# Reshaping a nanobody against a SnoaL-like domain protein

The starting design is a nanobody that lays CDR1 along a strand and CDR3 across a helix of its target, a SnoaL-like domain protein from Actinomycetes.

Target: MSPLRTPPAEHTATAAIGQLVTDWYRALDRHDPLPVLSALVTDDVVLHLPEGAVHGHSGLAQWYEAVTHRFFDEEHTLASLEVRLAAGPCAEVDLVVNWQTKVWQAPAARSTWLGFDAHQRWTVAHDGARWRIRTYTVTALAPMPGSPPL

Starting nanobody: QVQLVESGGGLVQAGGSLRLSCAASGFDYDFGTDAWFRRAPGKEREFVAAIAGIEGRTYYTDSVKGRFTISRDHAKNTVSLQMNSLRPEDTAVYYCARDFLLLPAPFWGNMLYWGQGTRVTVSA

Computed backbone of the complex, before any changes:
Amino acid sequence: MSPLRTPPAEHTATAAIGQLVTDWYRALDRHDPLPVLSALVTDDVVLHLPEGAVHGHSGLAQWYEAVTHRFFDEEHTLASLEVRLAAGPCAEVDLVVNWQTKVWQAPAARSTWLGFDAHQRWTVAHDGARWRIRTYTVTALAPMPGSPPL
Amino acid sequence: QVQLVESGGGLVQAGGSLRLSCAASGFDYDFGTDAWFRRAPGKEREFVAAIAGIEGRTYYTDSVKGRFTISRDHAKNTVSLQMNSLRPEDTAVYYCARDFLLLPAPFWGNMLYWGQGTRVTVSA
Repeated sequence: MSPLRTPPAEHTATAAIGQLVTDWYRALDRHDPLPVLSALVTDDVVLHLPEGAVHGHSGLAQWYEAVTHRFFDEEHTLASLEVRLAAGPCAEVDLVVNWQTKVWQAPAARSTWLGFDAHQRWTVAHDGARWRIRTYTVTALAPMPGSPPL
Repeated sequence: QVQLVESGGGLVQAGGSLRLSCAASGFDYDFGTDAWFRRAPGKEREFVAAIAGIEGRTYYTDSVKGRFTISRDHAKNTVSLQMNSLRPEDTAVYYCARDFLLLPAPFWGNMLYWGQGTRVTVSA
């Protein structure tokens, strides 16, 4: 963290958490190397996905292997974001993100587009240097018109 | 490291039953998709059955519906395939497979992790 004076704590924390959300989805869209994603989560992170629960950095690696093996042309567009700061360096985040992607199974002549509005709730924690995702919950995954369901 | 190990294959008479088991280790998630595929001599690997997600929704290829049952034991980290009313056409090497993701049926053949297979032979 910079030693420079920061803006009032509430504005700084909310802005930093917004950046965390942006960095996460940008990393997913680009299929960045795993360490980029690992830096954004706590050691004890849990992802609660429609598929099931994913635990810690080892689980994150296994989940990311599946994601990058299967999905391509991913695009996440943030539709809404609400941050609620809590006592201790913690916060809750409610968001909706539009997720669009493609999948392909050889020998099909064409890929298949998938599109969803994902409703999510995160908890985030500050470790003294940065905000990180501690829990990541997909509460609903609504297919866009024309998308196959998952 | 992750590992899937099948067991329970063998020789069985037509009309008989067999139970396959798949032991999973090294995975750090509670659920996902577990599936069975099979490869008959001279043929491509084909989907047999899957169990997916927290809710444990099951899927079967048409030729096994009503005869095969997939199940999951979370505590033992195993997935089983109960095969009843076996037919010579069920003769194949059976593979368990795992992927974290739920996907539409055309994409099940591209599972991320695979076992080495267990042979099932059904004699007339």

Every structure and outcome here is a computed prediction, with no laboratory measurement behind it. Numbering is sequential along each chain and follows no antibody scheme.

In CDR1, D28, D30 and G32 pair backbone to backbone with target H55, A53 and E51. In CDR3, D99 forms a salt bridge with target R70, and the hydrophobic stretch from F100 to L103 covers the helix and the neighbouring turn at target E51. Binder F107 reaches a separate patch around target V103. Each variant is built on the best design so far, the incumbent, and compared with it.

## L103E+G109S+L112D

Binder L103 rests on target R70 and F71, G109 grazes target Q105, and L112 lies against target E65, A66 and H69. The variant ranks lower and is dropped. It has no reliable pose, so any explanation is tentative, but two carboxylates may be costly to bury where leucines sat.

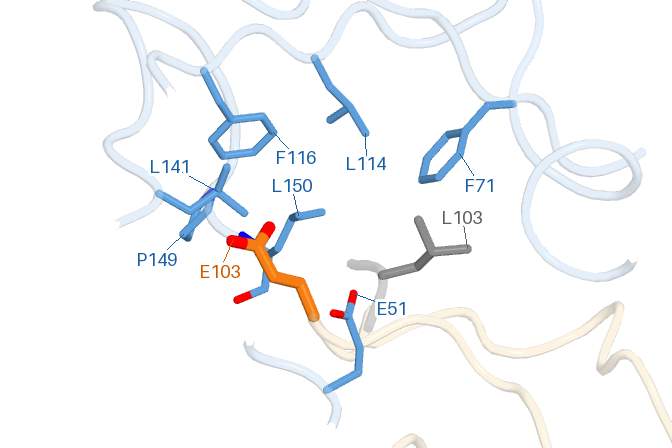
L103E laid onto the earlier pose, with the old side chain gray, the new one orange, and target residues including E51, F71 and L150 blue. Here and below, any dashes link polar atoms that lie close in one sampled model; only those that persist from model to model count as bonds in the text.

## G53L+L102F+Y113N

Binder L102 contacts target E51 and L150, with a backbone hydrogen bond to the former. G53 only brushes target P50 and E51, as Y113 does target Q62 and E65. The predicted effect is negative, and the starting design stays. The nanobody cannot be placed with confidence, and no single substitution can be blamed.

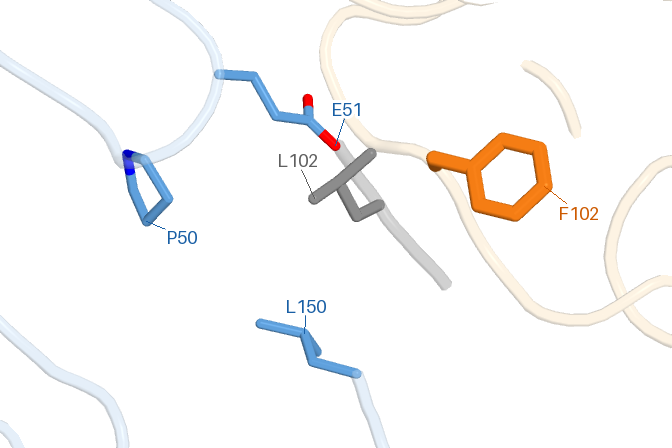
L102F beside target P50, E51 and L150.

## Y29F+F100P+P106Q

Binder Y29 sits on target V54 and Q62, F100 spans target L49, E51, G52, V54 and W63, and P106 skims target Q105. This variant scores above the start and becomes the incumbent.

F29 and Q106 keep their predecessors' contacts, while P100 covers a smaller patch, target W63 and A66. Binder F107 loses a backbone hydrogen bond to target R70. The contacts do not explain the gain; proline may stiffen CDR3 usefully, but its effect is not isolated.

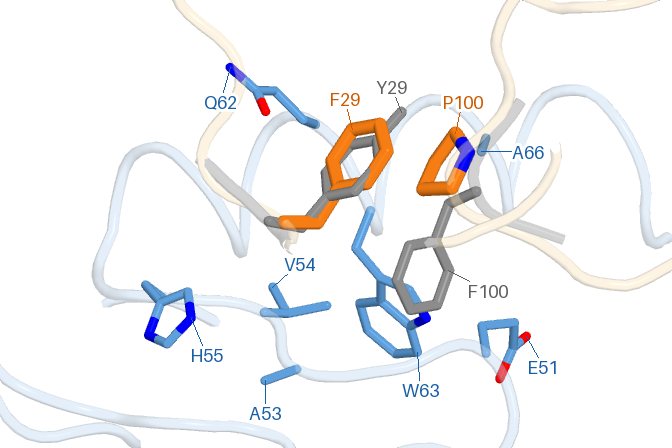
F100P and Y29F with target residues including V54, Q62, W63 and A66.

## D28S

Binder D28 hydrogen-bonds with target H55, S58 and Q62. Serine is predicted to be neutral and is not adopted. It reproduces the same contacts, which suggests that the charge is dispensable here.

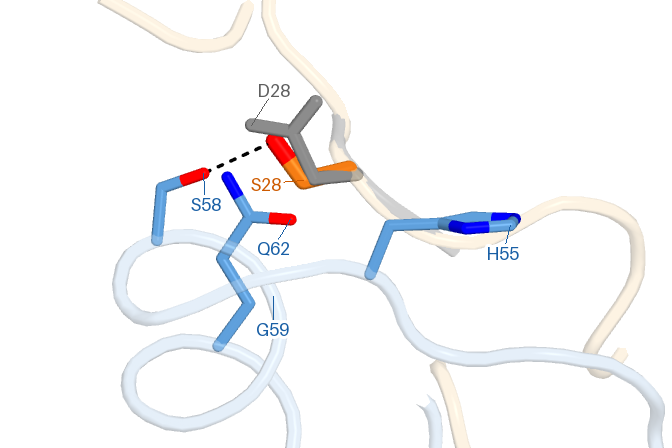
D28S among target H55, S58, G59 and Q62.

## I54R+L102F

Binder I54 lies at the fringe of target P50 and E51, while L102 presses against both and against target L150. The pair is predicted to be beneficial and is carried forward.

R54 only grazes target E51. F102 retains target E51 and L150 but gives up the P50 contact and the backbone bond to E51. A positive charge near the glutamate could help, as could the broader aromatic surface, though the contacts show no clear cause.

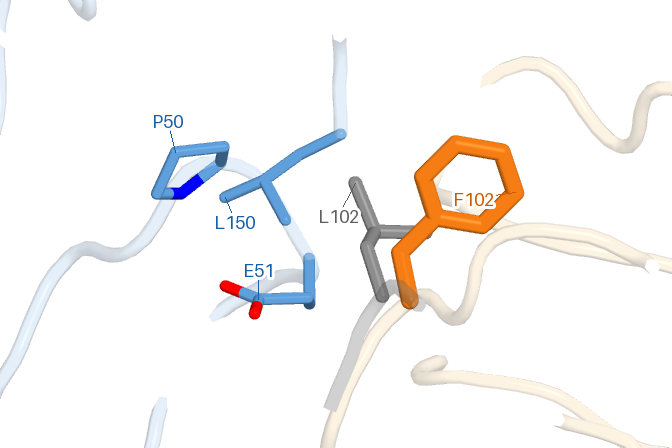
L102F shown with target P50, E51 and L150.

## N110L

Binder N110 makes a backbone hydrogen bond to target R70. With leucine the design ranks higher and takes over as incumbent.

L110 leans on target Q105 instead. Elsewhere, L101 gains target W63, L103 gains target F71, and F102 recovers the backbone bond to target E51. The benefit belongs to this one substitution, but it may act by reseating the whole loop.

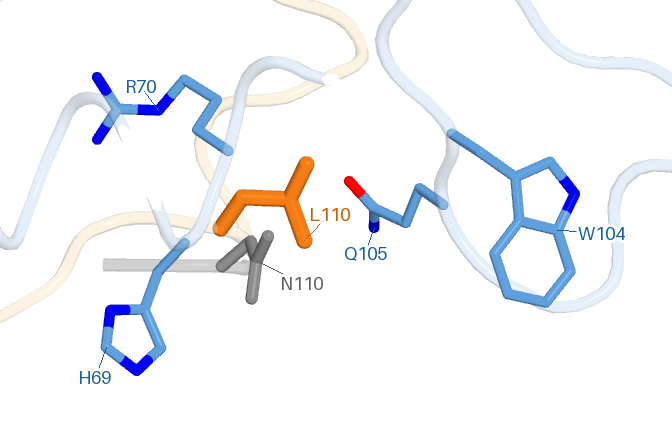
N110L near target H69, R70, W104 and Q105.

## D28S+F107L+G109N

Binder D28 bonds to target H55, S58 and Q62, F107 lies across target V103, Q105 and T112, and G109 just reaches target Q105. The variant scores far below the incumbent and is discarded.

L107 keeps only target V103, S28 loses its hydrogen bonds, and N109 remains peripheral. Packing against target W63, F71 and P148 also suffers, so the disturbance seems to spread through both loops.

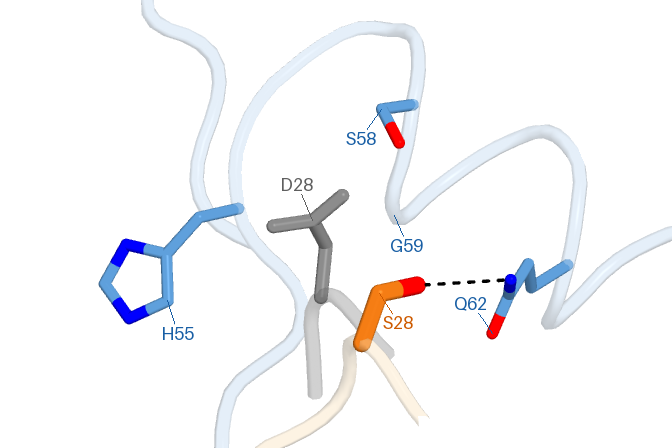
D28S with target H55, S58, G59 and Q62.

## D28S+F107L

Here binder G109 stays, while D28, at target H55, S58 and Q62, and F107, on the target V103 patch, change as before. The predicted effect is strongly negative, and the incumbent holds. S28 keeps its bonds this time, but L107 again touches only target V103, pointing to position 107 as the likely cause.

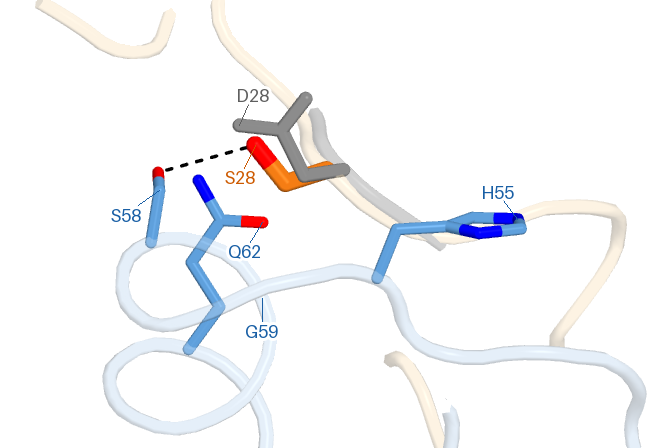
D28S facing target H55, S58, G59 and Q62.

## F107L

Only binder F107 changes, removing the ring that covers target V103, Q105 and T112. The variant ranks far lower and is set aside.

Leucine loses target Q105 and T112, and binder P104 comes away from target P148. This substitution alone is enough for a large penalty. Hydrophobicity is apparently insufficient: a flat ring can span a patch that a shorter, branched side chain cannot.

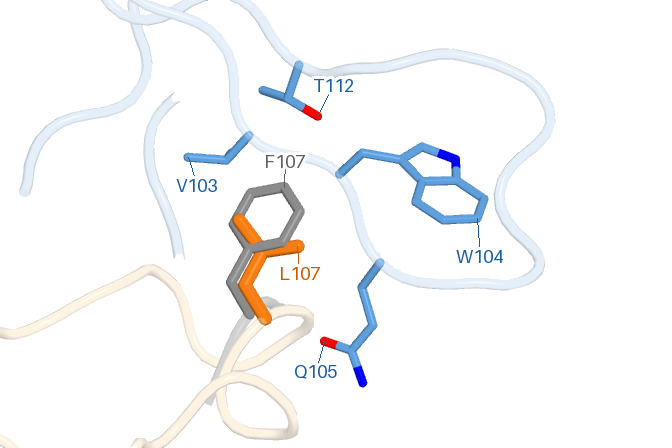
F107L against target V103, W104, Q105 and T112.

## D28S+E55G+F107L

Binder E55 has no persistent target contact; D28 engages target H55, S58 and Q62, and F107 the target V103 patch. The combination is predicted to be strongly deleterious and is not kept. No dependable pose emerges, but F107L could account for the result, and E55G evidently does not rescue it.

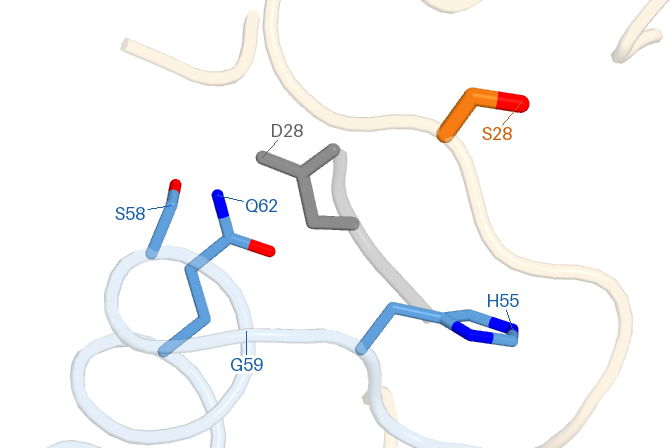
D28S laid onto the earlier pose, beside target H55, S58, G59 and Q62.

## F29Y+F102L+Q106P

These substitutions restore the starting residues. Binder F29 contacts target V54 and Q62, F102 contacts target E51 and L150, and Q106 brushes target Q105. The variant scores below the incumbent, which stays.

Y29 loses target Q62, L102 loses the backbone bond to target E51, and L101 leaves target W63, although L110 gains target R70. At least one of the replaced residues seems useful, but their shares cannot be separated.

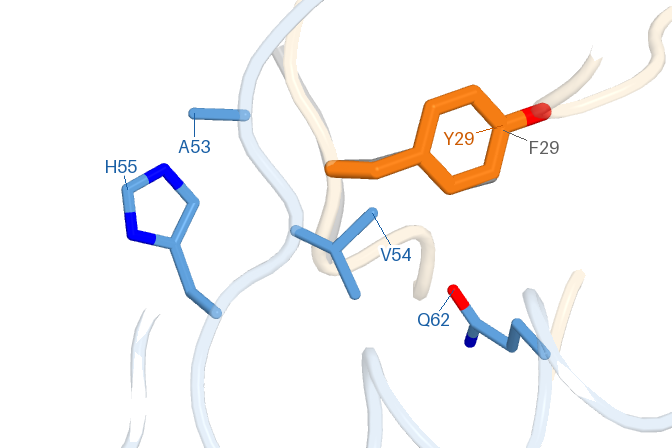
F29Y next to target A53, V54, H55 and Q62.

## L101P+F107Y+L112I

Binder L101 lies along the target helix at W63, A66, V67, R70 and F71. F107 covers target V103, Q105 and T112, and L112 meets target E65, A66 and H69. The predicted effect is large and positive, giving a new incumbent.

P101 now sits on target L49, E51, G52 and V54, ground that binder F100 originally held. F102 picks up target L49, P50 and W99 and leaves target E51, which also loses its bond to binder G32. Y107 keeps its ring on the patch and hydrogen-bonds to target T112, while I112 matches leucine's contacts. Consecutive prolines may set a better-fitting loop shape, and the tyrosine hydroxyl may secure the ring, but neither is tested alone.

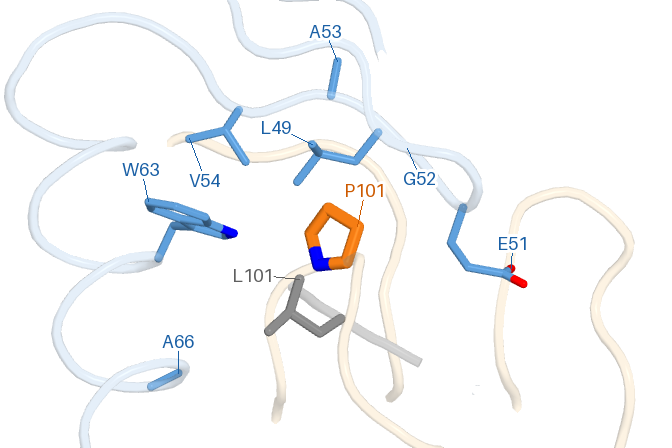
L101P with target residues including L49, E51, V54, W63 and A66.

## G53T+F102I+L103D

Binder G53 skims target E51. F102 nestles among target L49, P50, W99, L141 and L150, and L103 rests on target V67, R70 and F71. This variant ranks far lower and is dropped. Its placement is uncertain, but removing a ring and introducing a charge plausibly spoils this largely nonpolar contact.

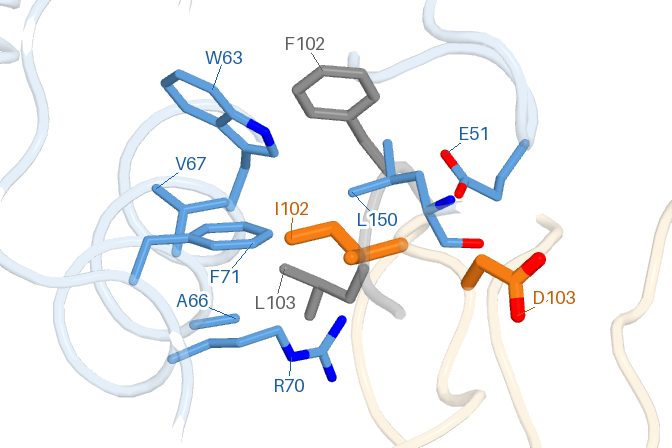
F102I and L103D with target residues including V67, R70, F71 and L150.

## L110G

Binder L110 now lies against target R70 and makes a backbone hydrogen bond to it. Glycine scores about level, so leucine stays.

G110 keeps the bond without the packing, and new backbone bonds link Y107 to target R70 and W108 to target Q105. These may offset the missing side chain. The earlier gain from N110L therefore need not reflect hydrophobic bulk.

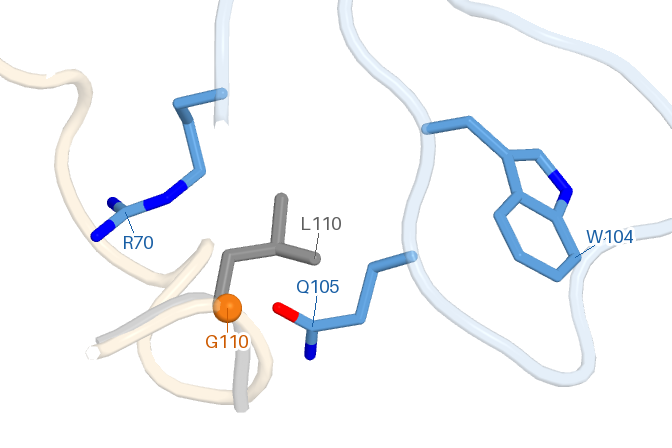
L110G beside target R70, W104 and Q105.

## R54E+L110M

Binder R54 lightly touches target E51 and G52, and L110 engages target R70. The pair is predicted to be neutral, leaving the incumbent in place.

M110 behaves like leucine, E54 pairs its backbone with that of target E51, and P101 gains a backbone bond to target W63. Tolerance of this charge reversal argues against an important electrostatic role for binder R54.

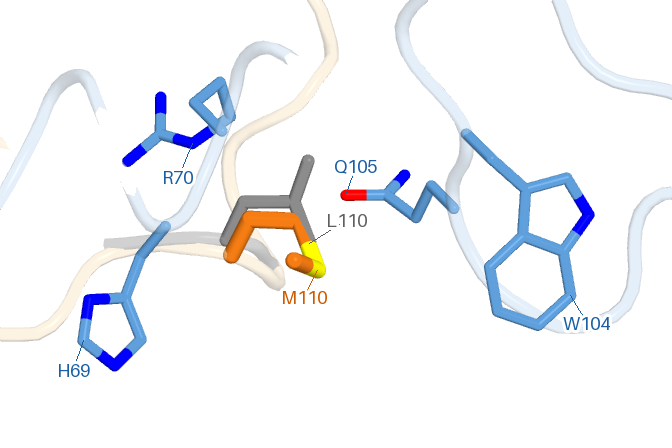
L110M near target H69, R70, W104 and Q105.

## The final design and what the target wants

The best design carries Y29F+I54R+F100P+L101P+L102F+P106Q+F107Y+N110L+L112I. It ranks far higher than the start, and its interface is confidently predicted.

Final nanobody: QVQLVESGGGLVQAGGSLRLSCAASGFDFDFGTDAWFRRAPGKEREFVAAIAGREGRTYYTDSVKGRFTISRDHAKNTVSLQMNSLRPEDTAVYYCARDPPFLPAQYWGLMIYWGQGTRVTVSA

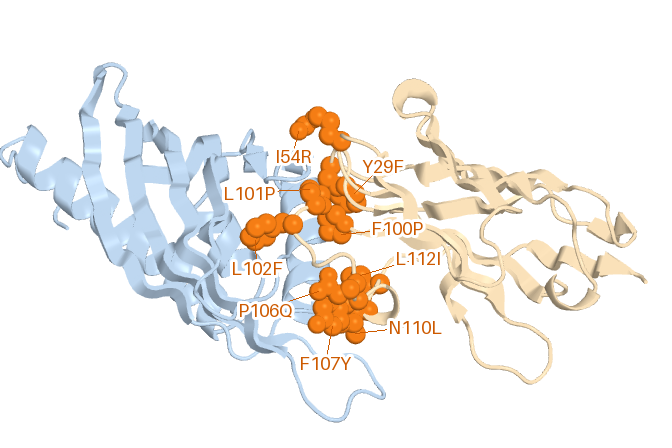
The final complex, with the target pale blue, the binder pale orange, and side chains that differ from the start as orange spheres.

The predictions most clearly favor an aromatic residue at binder position 107, spanning target V103, Q105 and T112. They also favor a nonpolar CDR3 core, although that evidence comes from combined substitutions: prolines at 100 and 101, phenylalanine at 102 among target L49, W99 and L150, and leucine at 103 against target V67 and F71.

Around that core, the favored binder keeps CDR1 paired with target A53 and H55, a ring at 29 over target V54, the D99 salt bridge to target R70, and an aliphatic residue at 112. There is latitude elsewhere on the binder, with serine tolerated at 28, either charge at 54, and leucine, methionine or glycine at 110 in preference to asparagine. The predictions argue firmly against leucine at 107 and, more tentatively, against acidic residues at 103 or 112.